# Nanobody variants against Orientia tsutsugamushi TPR repeat-containing protein 04

The target is TPR repeat-containing protein 04 from Orientia tsutsugamushi.

Target sequence, possibly a single domain: MLTDKYFNKGNSFFKLRKYQEAIKNYDVAIKCNPDSAEAYMNKGASLNELGRQQEAMESCNMAIKYDSDNVCAYQLANELAKKLKKSNLRIIN

Starting nanobody, numbered sequentially along the chain: EVQLVESGGGLVQPGGSLTLSCAASGSISSDDVMAWYRQAPGKKRELVAGIISTDPFKYADSVKGRFTISRDNAKNSVYLQMNSLRAEDTAVYYCAVSQDLLTGTYHWGQGTLVTVSS

Predicted complex (target, then binder):
Amino acid sequence: MLTDKYFNKGNSFFKLRKYQEAIKNYDVAIKCNPDSAEAYMNKGASLNELGRQQEAMESCNMAIKYDSDNVCAYQLANELAKKLKKSNLRIIN
Amino acid sequence: EVQLVESGGGLVQPGGSLTLSCAASGSISSDDVMAWYRQAPGKKRELVAGIISTDPFKYADSVKGRFTISRDNAKNSVYLQMNSLRAEDTAVYYCAVSQDLLTGTYHWGQGTLVTVSS
């Protein structure tokens, strides 16, 4: 109930492209239910939109941990892995 | 609009093999996830296998070594080769595609029944 309220509010902010506000609401949803794979997933998607790829990957891995059948999380993880490889290569060179 | 049509289900003896096919109509990128799910009577729908482009990323533990997912991006098709079939593999098998990052935006086929019975 409370988890659903904040999860839905986060989704509303995400659709408005207000990704920081979305993350704040997903974090409240996670606080209420720390096993919410959906909240971790949508937090990860929001972090990715903000260019915070390492944090997005951590959130995505939590989504997979709590629902390993969530193919959306694997799709995001694949996109993030490509971005992180490019970023790490630039840092090294 | 994406539409998914599964085929290849049927009745098979234990130890037998089947190949399921799923043809997608509409615009699908090779980066979109395609997957097979199954639902046995009285059970929750479960992920069987998932693939991005031509790279499988997940098999259910119960099917590892027996099932192989593959994908033909030119035909917008995904396949499930099922070998060494067991009675517990009996289920309706669903093809799915995920194109969006937000949860719950899957396109589903209508399913194809696989029955493994003596």
């Amino acid at each position: 109930m409370l988890t659903d309220k904040y999860f839905n509010k986060g989704n509303s902010f995400f659709k408005l492209r207000k990704y920081q506000e979305a993350i704040k609401n997903y974090d409240v949803a996670i606080k209420c239910n720390p096993d919410s794979a959906e909240a971790y997933m949508n937090k990860g998607a929001s972090l990715n939109e903000l260019g915070r790829q390492q944090e997005a990957m951590e959130s995505c891995n939590m989504a997979i941990k709590y629902d390993s059948d969530n193919v959306c999380a694997y799709q995001l993880a694949n996109e993030l892995a490509k971005k992180l490889k490019k970023s790490n290569l630039r840092i090294i060179n | 609009e994406v539409q998914l049509v599964e085929s290849g289900g049927g009745l098979v003896q234990p130890g037998g093999s089947l190949t399921l096919s799923c043809a997608a109509s509409g615009s699908i990128s090779s980066d979109d996830v395609m997957a097979w799910y199954r639902q046995a009577p009285g059970k929750k729908r479960e992920l069987v296998a998932g693939i991005i482009s031509t790279d499988p990323f997940k098999y259910a533990d119960s099917v590892k070594g027996r099932f192989t997912i593959s994908r033909d991006n030119a035909k917008n098709s995904v396949y499930l080769q099922m070998n060494s079939l067991r009675a517990e593999d009996t289920a309706v098998y669903y093809c799915a595609v995920s194109q969006d990052l937000l949860t719950g935006t899957y396109h589903w086929g209508q399913g194809t029944l696989v029955t493994v019975s003596s």

Structures and binding changes alike are computed predictions, not laboratory measurements.

## CDR1, CDR2 and the target helix from Val71 to Asn78

Status of K58Y with S98V: predicted affinity is greatly improved over the starting nanobody. In CDR2, Lys58 only grazes target Ser68 and Tyr74, whereas Tyr58 rests against Tyr74. In CDR3, Ser98 hydrogen-bonds to target Gln75, and Val98 trades that bond for a nonpolar contact with target Cys72. Binder Leu47 also picks up target Tyr74, and binder Phe57 gains target Gln75 and Asn78. Broader packing along this helix probably explains the gain, though neither edit can be credited alone. This mutant becomes the parent sequence, the design on which further edits are made and judged.

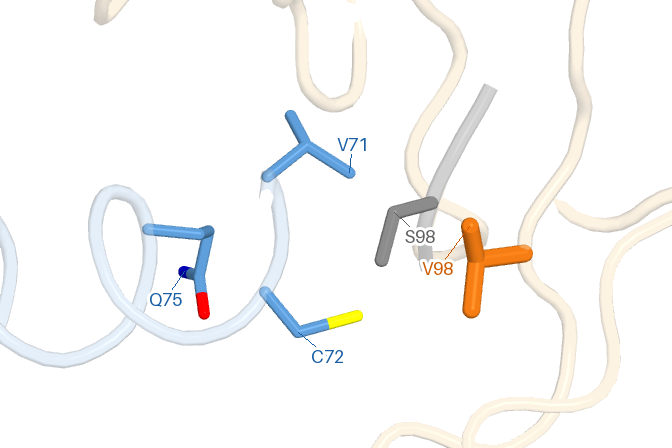
The S98V site beside target Val71, Cys72 and Gln75, with the old side chain gray, the new one orange and target residues blue. These views use one predicted model apiece and draw its polar contacts as dashes; some don't hold up in repeat predictions, and the text doesn't count them.

The bottom line on G50R with I52L is much poorer predicted binding. In the parent sequence, CDR2 residue Gly50 just brushes target Val71, and Ile52 lies against target Gln75. The mutant cannot be placed reliably on the target, so it has no new contacts to read. Arginine may not fit where glycine sits, although the reshaped side chain at 52 could contribute. Neither edit is kept.

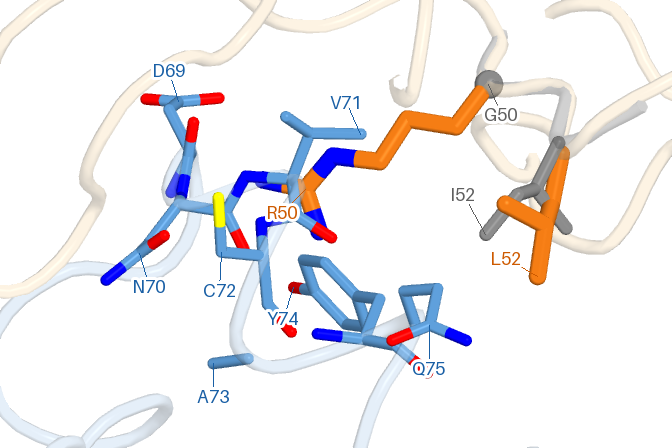
G50R and I52L laid onto the parent's pose, with target residues Asp69 through Gln75.

When A35R is introduced into the parent sequence, predicted binding declines sharply. The methyl group of Ala35, in CDR1, sits against target Val71, while the arginine mutant has no dependable binding mode. A long, charged side chain presumably finds neither room nor a polar partner against that valine. Ala35 stays.

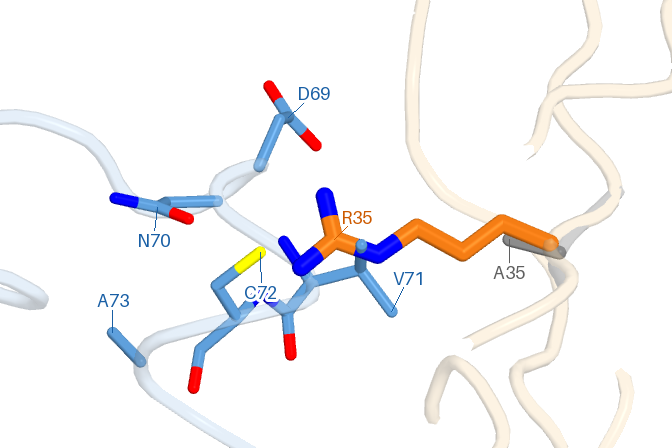
A35R superimposed on the parent's pose, near target residues Asp69 through Ala73.

For V33I, the computed verdict is a gain. Val33 in CDR1 contacts target Val71 and Gln75, and isoleucine keeps both while reaching Cys72 as well. The extra carbon seems to fill a small space without sacrificing the branched, nonpolar shape. Although framework Tyr37 loses its packing against target Asp69, Ile33 joins the parent sequence.

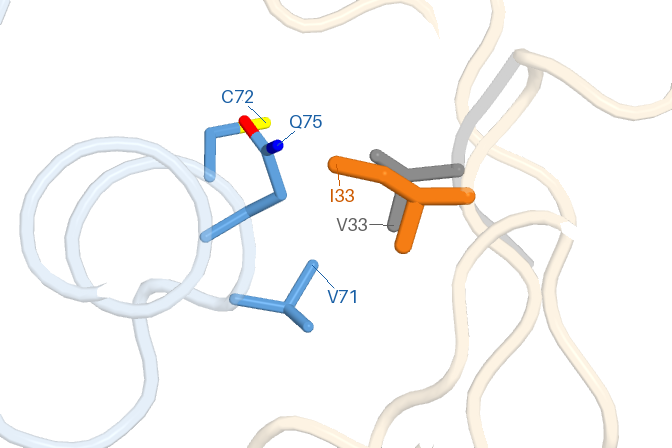
V33I with target Val71, Cys72 and Gln75.

Predicted affinity for the target after Y58D is greatly reduced. Binder Tyr58 leans on target Tyr74, and with aspartate there the modelled complex becomes uncertain. A short carboxylate is costly to remove from water and offers little surface to an aromatic ring, which likely accounts for the loss. The edit is dropped.

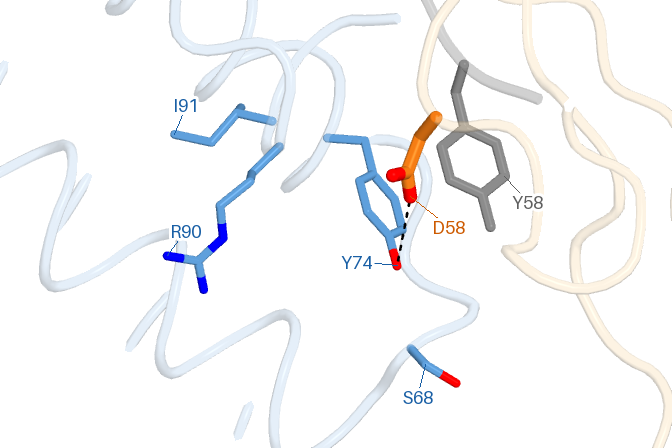
Y58D with target Ser68, Tyr74, Arg90 and Ile91.

Status of G50A with Y58K: modelled affinity is diminished versus the parent sequence. Binder Ala50 skims target Val71 much as glycine does, and Lys58 still reaches target Tyr74, but binder Val98 loses its contact with target Cys72. A flexible lysine may be a poorer partner for tyrosine than another ring is, though the added methyl at 50 could also matter. The parent sequence stands.

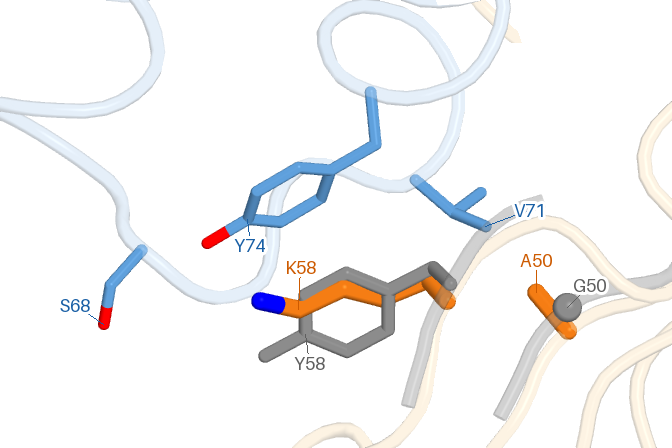
Y58K and G50A with target Ser68, Val71 and Tyr74.

The bottom line on A35M with Y106Q is far poorer expected binding. Target Val71 is touched lightly by binder Ala35 and more fully by Tyr106 of CDR3, whereas the mutant's contacts cannot be assigned with confidence. Crowding at 35 would fit both this result and A35R, but the swap of a ring for an amide at 106 clouds that reading. Both edits are set aside.

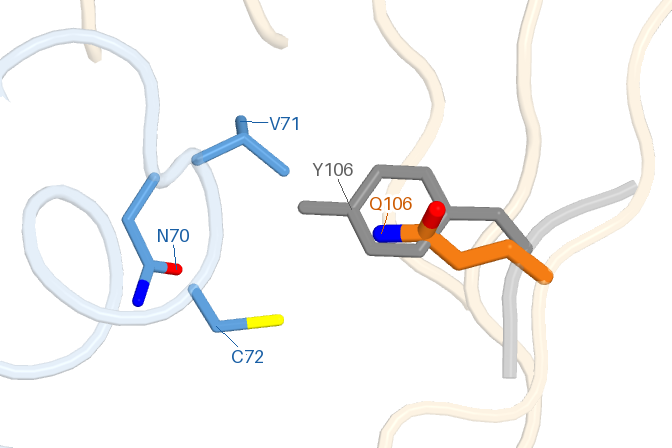
Y106Q laid onto the parent's pose, with target Asn70, Val71 and Cys72.

When F57Y and Y106W are introduced together, predicted binding falls steeply. Phe57 in CDR2 spans target Val71, Tyr74, Gln75 and Asn78, and binder Tyr106 also meets Val71. Both replacements remain aromatic, yet no trustworthy complex emerges. The added hydroxyl or the larger indole may exceed the available space, and we cannot tell which. Neither goes forward.

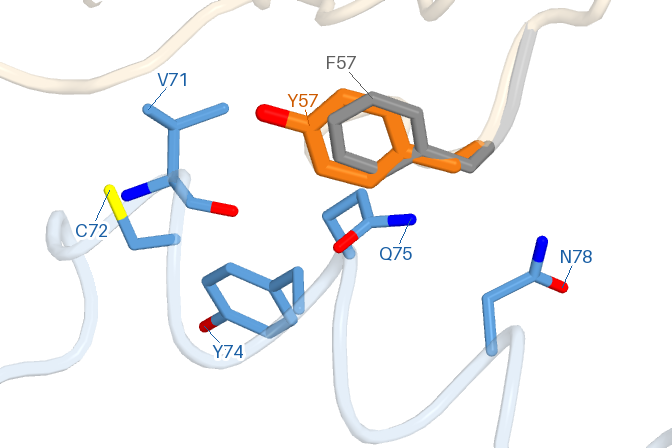
F57Y superimposed on the parent's pose, with target Val71, Cys72, Tyr74, Gln75 and Asn78.

For I33W with D55E, the computed verdict is a large loss. Binder Ile33 nestles among target Val71, Cys72 and Gln75, while Asp55 in CDR2 has no consistent partner. The mutant's position on the target is unresolved. Tryptophan is the likelier cause, since a space that takes valine or isoleucine need not take an indole, but it is not tested alone. The parent sequence is unchanged.

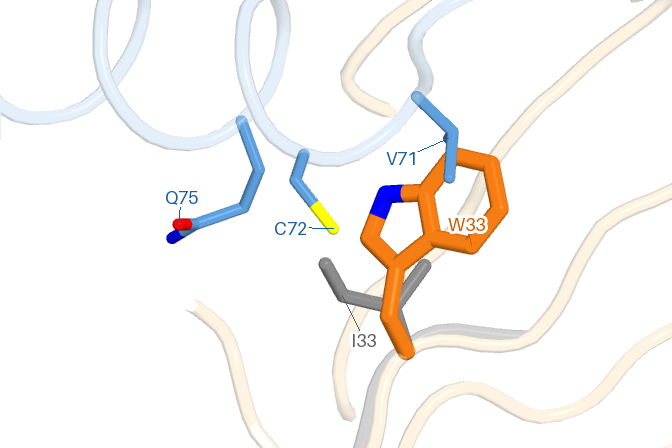
I33W laid onto the parent's pose, with target Val71, Cys72 and Gln75.

## CDR3 near target Phe14 and Asn42, and the CDR2 aromatic pair

Predicted affinity for the target after L102I is improved. Leu102 in CDR3 touches target Asn11, Phe14, Lys15 and Asn42. Isoleucine gives up Lys15, keeps the others and adds a hydrogen bond from its own backbone to Asn42. Framework Tyr37 also regains its packing against target Asp69. Branching closer to the main chain may settle the loop into a shape suited to the new bond. Ile102 is carried forward.

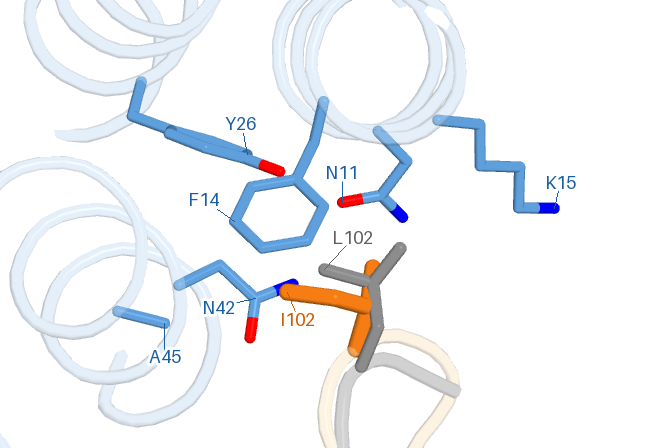
L102I with target Asn11, Phe14, Lys15, Tyr26, Asn42 and Ala45.

Status of D55N with Y58F: predicted affinity stays about level with the parent sequence. Binder residue 55 makes no lasting contact as either aspartate or asparagine, and Phe58 meets target Tyr74 as tyrosine does. This suggests that the ring at 58 matters more than its hydroxyl. With no clear advantage to the mutant, Asp55 and Tyr58 remain.

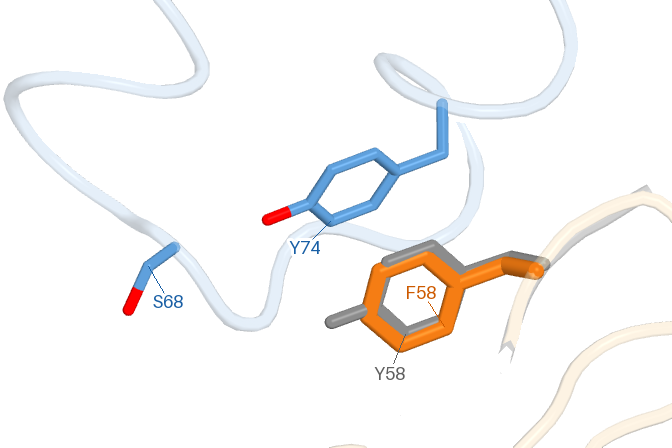
Y58F with target Ser68 and Tyr74.

The bottom line on F57H with I102V is much poorer modelled binding. Binder His57 still lies along target Tyr74, Gln75 and Asn78, but exchanges packing against Val71 for hydrogen bonds to that residue's backbone and to Gln75. Binder Val102 keeps target Phe14 and Asn42, including the backbone bond, and loses Asn11. The new hydrogen bonds apparently fail to repay the nonpolar surface lost at one or both sites. Both edits are dropped.

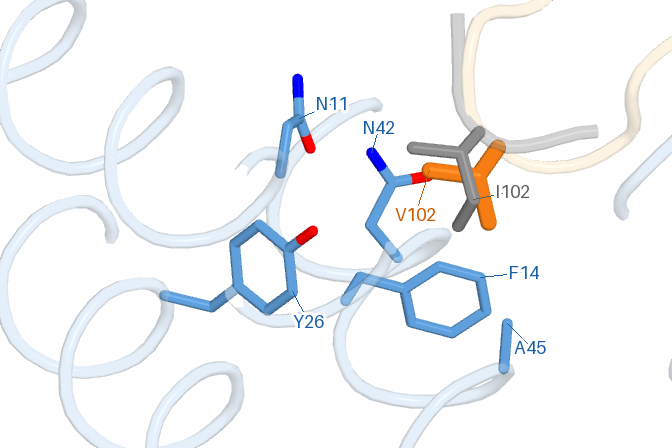
I102V with target Asn11, Phe14, Tyr26, Asn42 and Ala45.

When F57G and Y58M are introduced into the parent sequence, predicted binding declines steeply. Glycine at 57 holds none of the ring's contacts with target Val71, Tyr74, Gln75 and Asn78, and binder Tyr106 comes away from Val71 too. Binder Met58 keeps target Tyr74 and adds Gln75, so the missing phenyl ring is the more plausible cause, though the edits are not separated. The parent sequence keeps both aromatics.

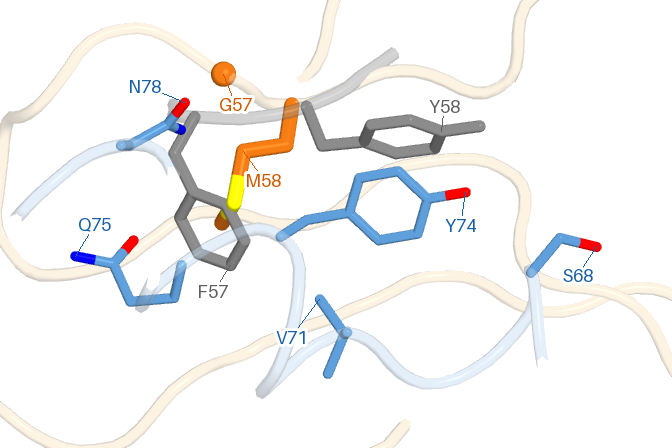
Y58M and F57G with target Ser68, Val71, Tyr74, Gln75 and Asn78.

## CDR3 beside target Cys72 and Gln75

For L101R with Y106I, the computed verdict is a gain. Binder Leu101 contacts target Met41 and Cys72, while arginine leaves Met41, stays against Cys72 and hydrogen-bonds to target Gln75. Its aliphatic stem and polar tip appear well matched to this mixed surface. Binder Ile106 no longer engages the target, where tyrosine meets Val71, and framework Tyr37 again loses its packing against target Asp69. The contacts point to arginine as the source of the gain, but do not establish it. Both edits enter the parent sequence.

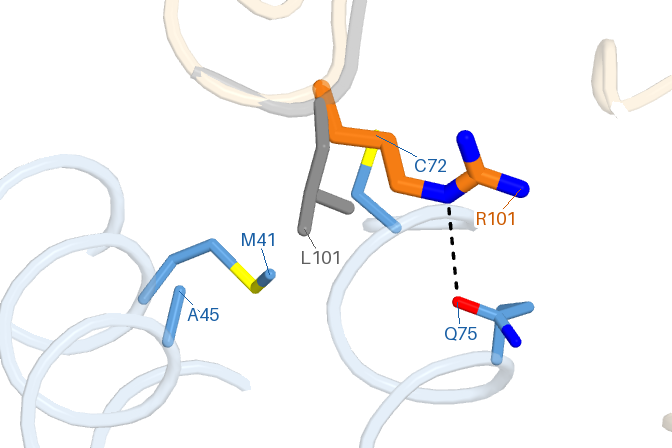
L101R with target Met41, Ala45, Cys72 and Gln75.

Predicted affinity for the target after R101E with I102F is greatly reduced. In the parent sequence, Arg101 engages target Cys72 and Gln75, and Ile102 sits against target Asn11, Phe14 and Asn42. The mutant yields no reliable arrangement for comparison. Glutamate shortens the side chain and reverses its charge, while phenylalanine may be too bulky for its site, and either could unseat the loop. Neither is retained.

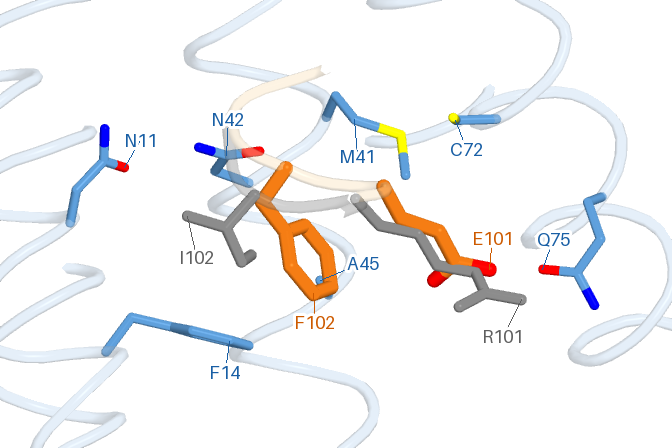
I102F and R101E with target Asn11, Phe14, Met41, Asn42, Ala45, Cys72 and Gln75.

Status of R101Y with I102Y: expected affinity is much diminished versus the parent sequence. Binder Tyr101 keeps target Cys72 but lacks the hydrogen bond to Gln75. Binder Tyr102 lies against target Asn11, Phe14 and Lys15, losing its packing with Asn42, while its backbone bonds to both Asn11 and Asn42. These contacts do not readily explain so large a drop, though two adjacent rings may strain the loop. The edits are not adopted.

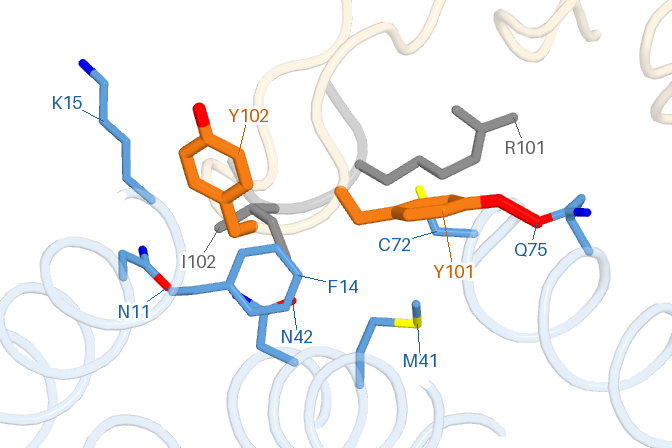
I102Y and R101Y with target Asn11, Phe14, Lys15, Met41, Asn42, Cys72 and Gln75.

## The interface as a whole

The best design of the series carries V33I, K58Y, S98V, L101R, L102I and Y106I. It is predicted to bind far better than the starting nanobody, with a confidently modelled interface.

Final sequence: EVQLVESGGGLVQPGGSLTLSCAASGSISSDDIMAWYRQAPGKKRELVAGIISTDPFYYADSVKGRFTISRDNAKNSVYLQMNSLRAEDTAVYYCAVVQDRITGTIHWGQGTLVTVSS

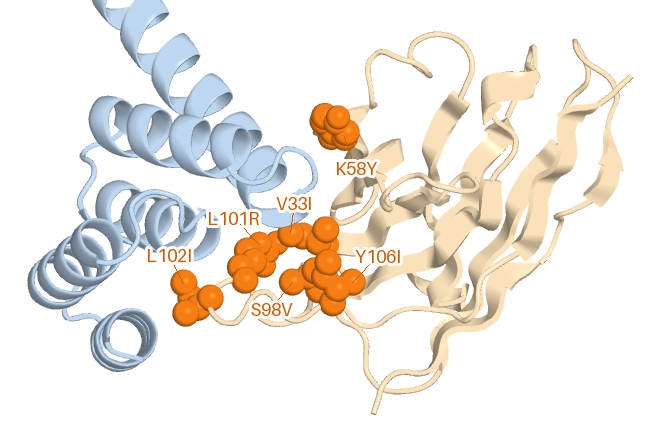
The whole final complex, with the target pale blue, the binder pale orange and side chains that differ from the start as orange spheres.

The predictions favor a close-fitting, largely nonpolar cover for the target helix from Val71 to Asn78. On the binder, that means isoleucine at 33, phenylalanine at 57 and either tyrosine or phenylalanine at 58, supported by aliphatic Ile52 and Val98. Framework Tyr37 and Leu47 hydrogen-bond to target Asp69 in the adjoining loop. In CDR3, the predictions favor isoleucine at 102, against target Asn11, Phe14 and Asn42, and arginine at 101 reaching target Gln75, at least when paired with Ile106.

They argue against arginine at binder position 35 and aspartate at 58. Less certainly, because those edits come in pairs, they disfavor enlarging Ala35 or Gly50, putting large rings at 33 or 102, and replacing Phe57. Binder position 55 makes no regular contact, and a ring at 106 is dispensable alongside Arg101. Overall, this target is predicted to reward small refinements of shape over added bulk, especially around its Val71.